Biochemist: The target is copper resistance protein C from Gammaproteobacteria: MKSSNVIRSFALVLAIAAGQFSLQVAHAHAALQQSTPAANAVVASPGQIDLVFNETLIPRASRLKLLMKHGSSTMPIENFTTEIVNNGKTLRAKLPGPLAPGVYTVEYRAVGGDNHPMPGSFSFTVR

The starting binder is a nanobody, numbered sequentially along its chain: DVQLVESGGGLVQPGGSLRLSCAASESFNSGSLFAWYRQGPGEQRELVAVINSRGKTDYADSVKGRFTISRDNAKNMVYLLMSNLRPEDTAVYYCNRIVGAPWGQGTQVTVSS

Predicted structure:
Amino acid sequence: MKSSNVIRSFALVLAIAAGQFSLQVAHAHAALQQSTPAANAVVASPGQIDLVFNETLIPRASRLKLLMKHGSSTMPIENFTTEIVNNGKTLRAKLPGPLAPGVYTVEYRAVGGDNHPMPGSFSFTVR
Amino acid sequence: DVQLVESGGGLVQPGGSLRLSCAASESFNSGSLFAWYRQGPGEQRELVAVINSRGKTDYADSVKGRFTISRDNAKNMVYLLMSNLRPEDTAVYYCNRIVGAPWGQGTQVTVSS
């Protein structure tokens, strides 16, 4: 009778310890931590756009689109290139020159090490 | 570097028409988005019309139905046809490529009764 109670007590302690170590859940998906320009910022003529993520991105699977919004229309801006920098954590749009005044939306699809696409968007104003 | 030169402005009576021209120093590439802006006395530069490489357009509400933006890729030209002009359309008009051109001198449009 006493030996079975000792075995149950050890099993309970092991279960509690295992449960405590499972509480640290890392991010399973790529998440935008910050951008330059920042969301909803009003900025002067940026020459590049940086999206900083919490983890290393898969370059061939991660994309961004740049759109100009005017009236009821959105118009894609196609004259730029993208690259991955900052040890794989920054998706950068390189502009061949400064953006003209207007309202712009960045739409992105970020893919990290878990291979799950994470879409998102934000806007900023150039004046 | 693309250079942009505006022309075609002038003095016109209310209800009149003008056609502005924008000459570009380089061939238009697919993906180039062009716009007309205007700046009245003491005002900020306002986006009035935009056109993409496929000819899709959009307009500020203040000019919709009166202004028409167009492009001629063979001639490297962008145009703004302005009709039914009003005194509030008085401004210096500028064209620009949305990505990466220095501003030109602009062309003055004056609408005066």

Where does it sit?

Structural biologist: On the target's strands and loops from Met68 to Phe80 and Leu95 to Pro101, along with Tyr104 and Arg127. The binder's Leu33, Leu47 and Val50 cover target Met68, His70 and Met75. Its Tyr37 and Trp103 meet target Pro101, and its CDR3 forms backbone hydrogen bonds with target Pro98 and Ala100. All structures and outcomes here are computed, not measured.

Biochemist: Call the best design so far the parent. What about arginine in place of Lys56 in CDR2, with glutamine in place of Val99 in CDR3?

Structural biologist: That mutant is a poorer predicted binder. Arginine, like lysine, bonds to the target's Thr74 backbone and lies against Met75. Glutamine keeps target Pro96, gives up Gly97, and reaches Ile77 and the Asn79 backbone. These contacts don't explain the loss.

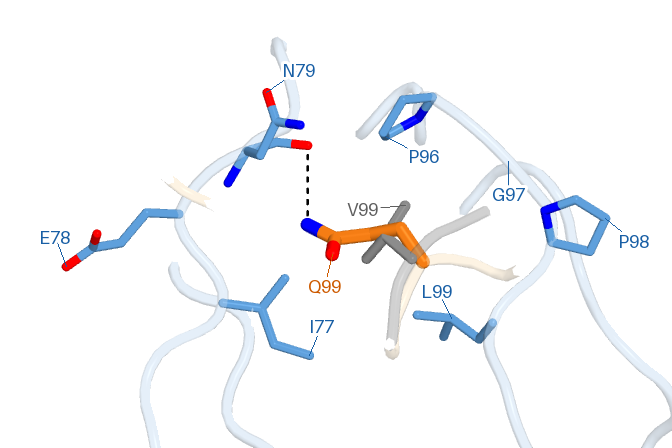
Glutamine in place of Val99 near target Asn79 and Pro96, with the old side chain gray, the new one orange and target residues blue. Each close-up shows one of several predicted models, with close polar atoms joined by dashes; only those that persist from model to model count as bonds in the text.

Biochemist: And phenylalanine in place of Leu33 in CDR1, with threonine in place of Asp58 in CDR2?

Structural biologist: It scores below the parent. The ring keeps target Met75 but trades Met68 for Pro76 and Ile77. Threonine stays against target Ser73 and adds a hydrogen bond to His70. The ring may fit less well than leucine, though either change could be responsible.

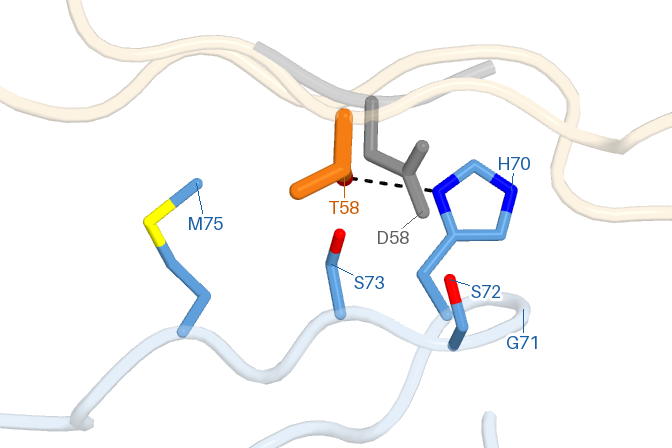
Threonine in place of Asp58, beside target His70 and Ser73.

Biochemist: In CDR3, what about tyrosine in place of Arg97, asparagine in place of Val99 and methionine in place of Gly100?

Structural biologist: A large predicted loss, with no reliable placement on the target. In the parent, Arg97 only grazes target Ala100, Val99 rests on Pro96 and Gly97, and Gly100 bonds to the Pro98 backbone. The changes may disturb that close backbone pairing.

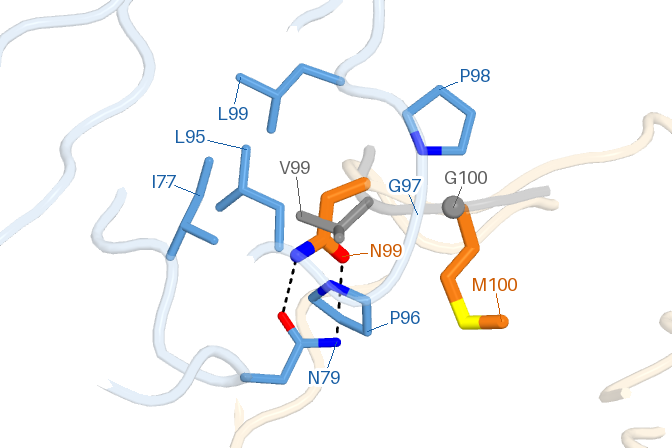
Asparagine in place of Val99 and methionine in place of Gly100, with target Pro96, Gly97 and Pro98.

Biochemist: Methionine in place of Leu33, and glycine in place of Asp58?

Structural biologist: This is a better predicted binder and becomes the parent. Methionine keeps target Met75 and exchanges Met68 for Ile77 and Glu78. Glycine gives up target Ser73 and only brushes His70 and Met75. The binder's Ser53 gains hydrogen bonds to target Glu78, and its Tyr59 backbone bonds to His70, while its Ile98 leaves target Tyr104. A flexible side chain at 33 and extra room at 58 may together let CDR2 settle.

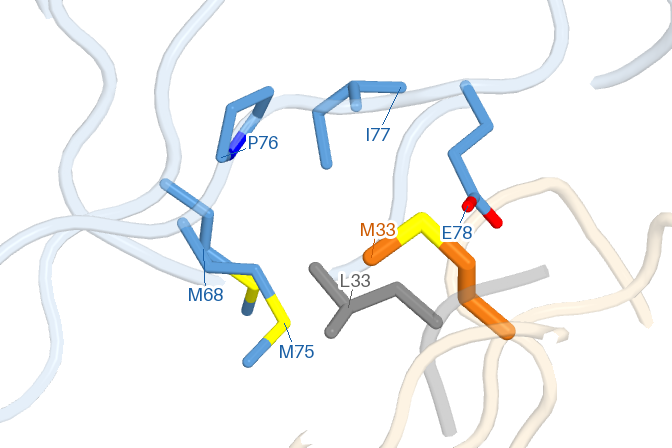
Methionine in place of Leu33, among target Met68, Met75, Ile77 and Glu78.

Biochemist: From there, asparagine in place of Ser32, methionine in place of Lys56 and leucine in place of Arg97?

Structural biologist: It is predicted to bind more weakly. Positions 32 and 97 stay marginal, while Met56 lies against target Met75 and Pro76, where lysine had hardly any contact. But the binder's Met33 and Ser53 both let go of target Glu78, which may outweigh the added nonpolar contact.

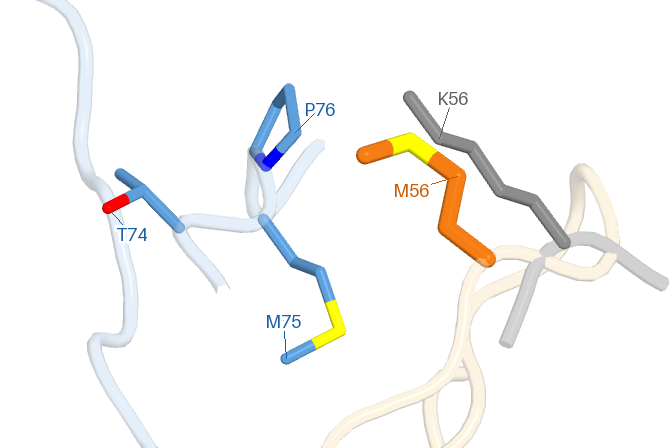
Methionine in place of Lys56, near target Met75 and Pro76.

Biochemist: What about arginine in place of Gly31, leucine in place of Lys56 and methionine in place of Ile98?

Structural biologist: That scores below the parent, and the binder docks differently. Position 31 in CDR1 loses its backbone hydrogen bond to target Asn79, and Leu56 meets target Ile77, Phe80 and Pro96. Met98 touches target Met68, His70 and Ala100 but lacks isoleucine's backbone bond to Ala100. With the whole binder moved, no single change can be blamed.

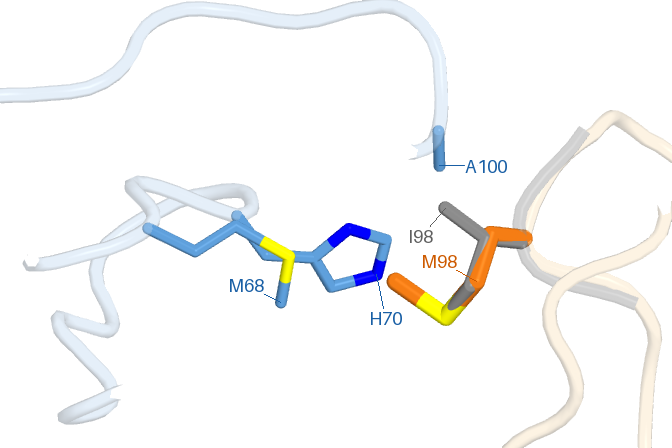
Methionine in place of Ile98 near target Met68, His70 and Ala100, with the old binder laid onto the new pose.

Biochemist: Arginine in place of Lys56, this time with tryptophan in place of Gly58?

Structural biologist: A much poorer predicted binder. Arginine bonds to the target's Thr74 backbone, and both new side chains lie against Met75, but the binder's Asp61 comes away from target Gly71. The bulky ring may crowd a spot that glycine leaves open.

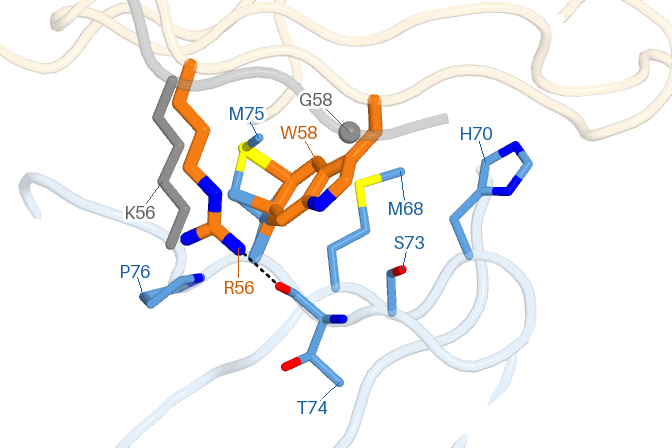
Tryptophan in place of Gly58 and arginine in place of Lys56, near target His70, Thr74 and Met75.

Biochemist: In CDR2, asparagine in place of Ser53 and isoleucine in place of Arg54?

Structural biologist: A predicted loss. Serine hydrogen-bonded to target Glu78 and arginine formed a salt bridge with it, whereas neither replacement makes a lasting contact. The binder's Tyr59 also loses target His70. The likely lesson is that Glu78's carboxylate favors well-placed donors and positive charge.

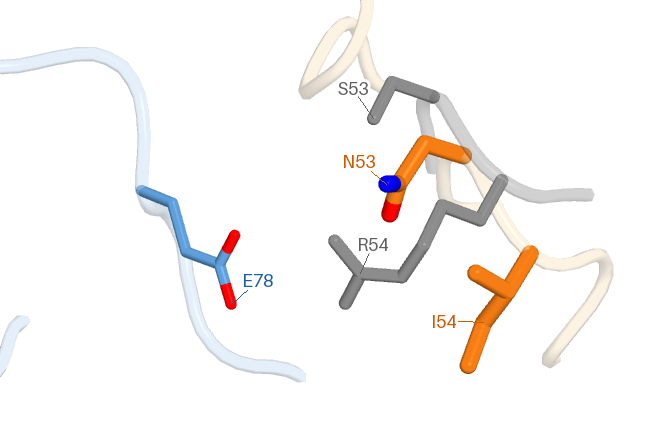
Asparagine in place of Ser53 and isoleucine in place of Arg54, with target Glu78.

Biochemist: Glutamate in place of Met33, with glutamine in place of Asn52 in CDR2?

Structural biologist: The mutant is predicted to bind more weakly. Glutamate keeps target Ile77 and bonds to the Glu78 backbone, but leaves Met75 and brings its charge near Glu78's own. Glutamine trades contact with target Glu78 for a bond to the Pro76 backbone, and the binder's Ser53 loses Glu78 too. Repulsion plausibly contributes.

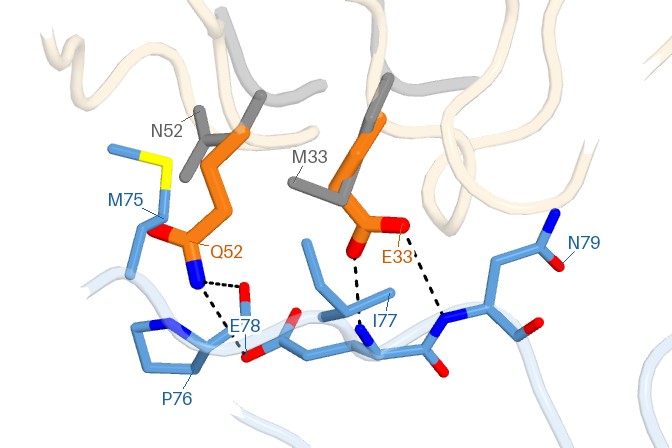
Glutamate in place of Met33 and glutamine in place of Asn52, near target Met75, Pro76 and Glu78.

Biochemist: How about histidine in place of Asn52 and valine in place of Lys56?

Structural biologist: It scores far below the parent. Valine, like lysine, only skims target Met75. Histidine keeps Met75 and bonds to the target's Pro76 backbone, but binder positions 33, 52 and 53 all lose Glu78. A larger residue at 52 may displace this patch.

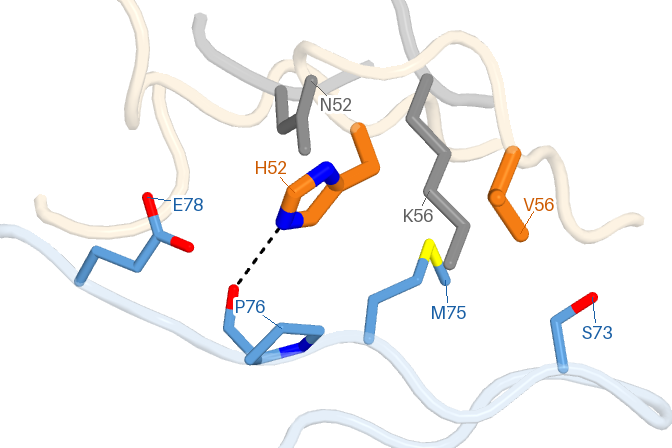
Histidine in place of Asn52 and valine in place of Lys56, near target Met75, Pro76 and Glu78.

Biochemist: Leucine in place of Met33, serine in place of Gly58 and glycine in place of Val99?

Structural biologist: The predicted loss is large, and no dependable pose emerges. The changes remove methionine's reach to target Ile77 and Glu78 and valine's cover of Pro96, and add a side chain at 58. The starting design docked with Leu33, so leucine alone is an unlikely explanation.

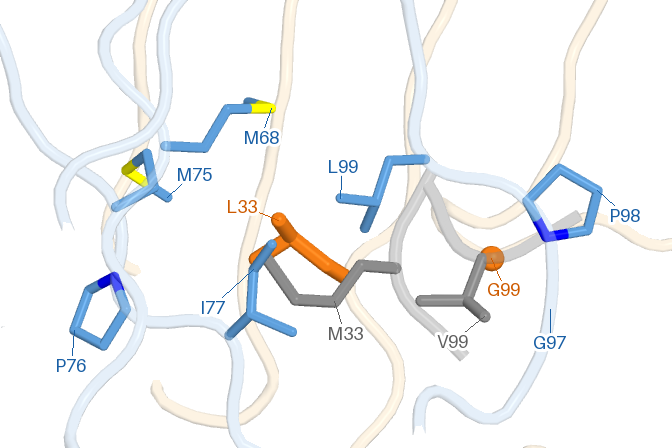
Glycine in place of Val99 and leucine in place of Met33, with target Met75, Ile77 and Gly97.

Biochemist: Asparagine in place of Arg54, phenylalanine in place of Tyr59 and tyrosine in place of Ile98?

Structural biologist: It is predicted to bind far more weakly, and its placement is uncertain. Asparagine cannot make arginine's salt bridge to target Glu78, and tyrosine may be too big for isoleucine's spot against target Met68. Tyr59 bonded to target His70 through its backbone, so the missing hydroxyl is a less obvious suspect.

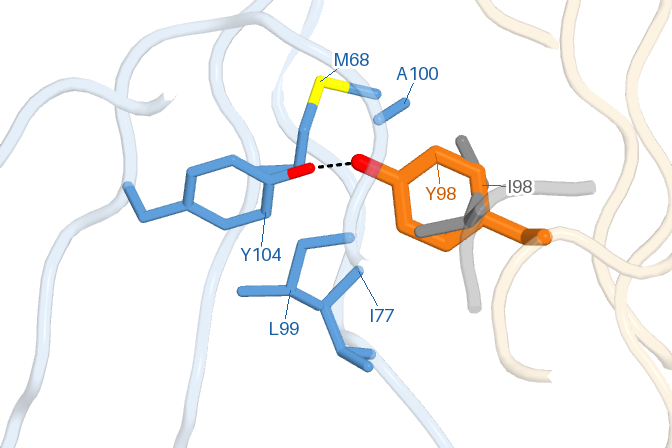
Tyrosine in place of Ile98, with target Met68, Ala100 and Tyr104.

Biochemist: Alanine in place of Gly31, together with glutamine in place of Asn52?

Structural biologist: That scores well below the parent. Alanine loses glycine's backbone bond to target Asn79, and glutamine again swaps target Glu78 for the Pro76 backbone. The binder's Met33, Tyr59 and Asp61 lose target Glu78, His70 and Gly71 respectively. Each change adds just one carbon, which suggests a tight fit.

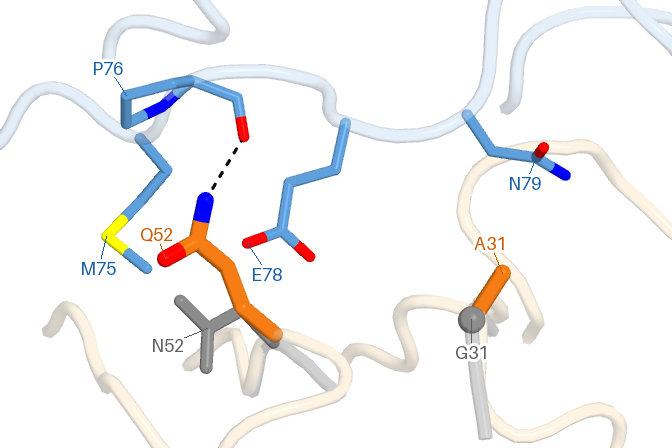
Glutamine in place of Asn52 and alanine in place of Gly31, near target Pro76, Glu78 and Asn79.

Biochemist: Leucine in place of Asn52 and glycine in place of Tyr59?

Structural biologist: A far poorer predicted binder, without a trustworthy pose. Leucine puts a nonpolar group where asparagine met target Met75 and the charged Glu78. Glycine might loosen the binder backbone that bonded to target His70.

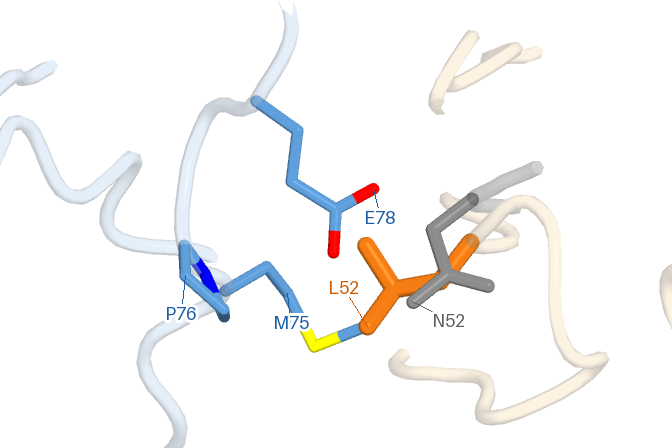
Leucine in place of Asn52, with target Met75, Pro76 and Glu78.

Biochemist: Phenylalanine in place of Ser32, valine in place of Ile98 and glutamine in place of Val99?

Structural biologist: A predicted gain, so all three carry forward into the new parent. Serine only grazed target Asn79, whereas the ring lies against Pro96, a good partner for aromatics. Valine keeps isoleucine's contact with target Met68 and backbone bond to Ala100. Glutamine retains target Pro96 and Gly97 and adds hydrogen bonds to the Glu78 and Asn79 backbone. It also appeared in an earlier, lower-scoring mutant, so any benefit may depend on its neighbors.

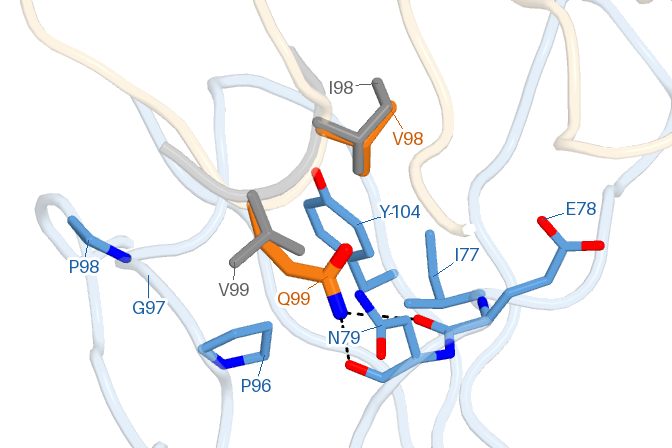
Glutamine in place of Val99 and valine in place of Ile98, near target Glu78, Asn79 and Pro96.

Biochemist: On that parent, serine in place of Met33, leucine in place of Tyr59 and serine in place of Gly100?

Structural biologist: It is predicted to bind more weakly. Ser33 scarcely reaches the target stretch from Met75 to Glu78 that methionine covered. Leu59 keeps the bond to target His70 but not the one to Gly71. Ser100 adds a bond to the target's Pro98 backbone, which apparently cannot make up for the lost packing.

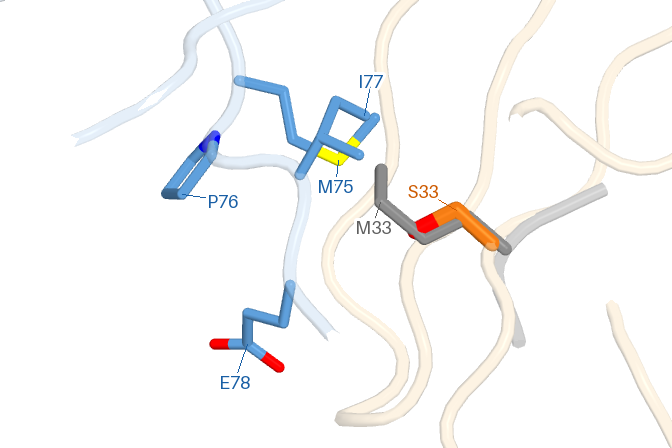
Serine in place of Met33, beside target Met75, Pro76, Ile77 and Glu78.

Biochemist: Histidine in place of Ser53, and glutamine in place of Gly100?

Structural biologist: This one scores far below the parent. Glutamine keeps the backbone pairing with target Pro98 and adds bonds to Ser45 and the Leu99 backbone. Histidine still bonds to target Glu78, but serine's backbone bond is gone, and the binder's Met33 and Asn52 lose Glu78 as well. That loosening may cost more than glutamine adds.

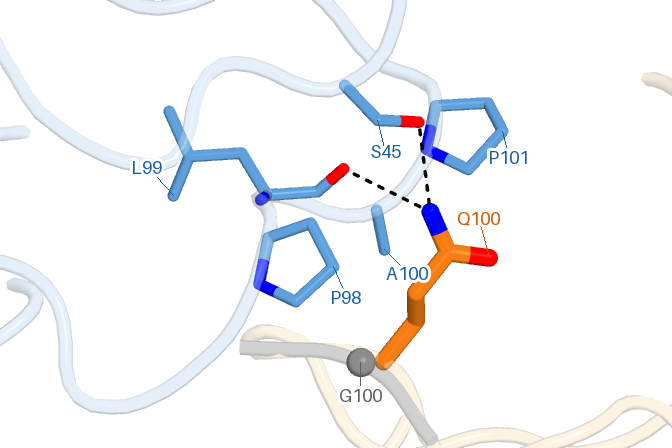
Glutamine in place of Gly100, near target Ser45, Pro98 and Leu99.

Biochemist: Which design comes out best overall?

Structural biologist: The one carrying Phe32, Met33, Gly58, Val98 and Gln99. It is a far better predicted binder than the start, with a confidently modelled interface: DVQLVESGGGLVQPGGSLRLSCAASESFNSGFMFAWYRQGPGEQRELVAVINSRGKTGYADSVKGRFTISRDNAKNMVYLLMSNLRPEDTAVYYCNRVQGAPWGQGTQVTVSS

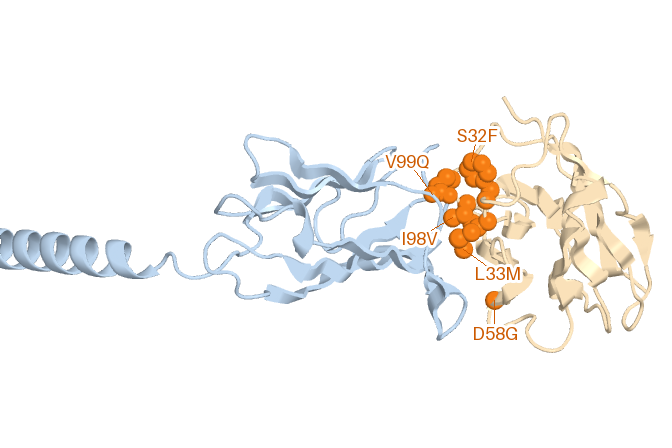
The final complex, with the target pale blue, the binder pale orange and side chains that differ from the start as orange spheres.

Biochemist: So what does this target want from a binder?

Structural biologist: The predictions favor a close fit around target Glu78, with flexible, nonpolar methionine at binder position 33, compact polar residues at 52 and 53, and arginine kept at 54. In CDR1 and CDR3, they favor an aromatic at 32 against target Pro96, a modest branched side chain at 98 against Met68, and, in that company, glutamine at 99 reaching the target backbone. Glycine suits 31, 58 and 100. The binder's Tyr37 and Trp103 cover target Pro101, its Leu47 and Val50 cover His70 and the nearby methionines, and its Tyr59 and Asp61 hold the loop around Gly71.

They disfavor an acidic or very short residue at 33, bulk at 52, 53 or 58, and new contacts gained at the expense of target Glu78. Since the changes always came in groups, these are inferences about combinations rather than proven effects of single residues.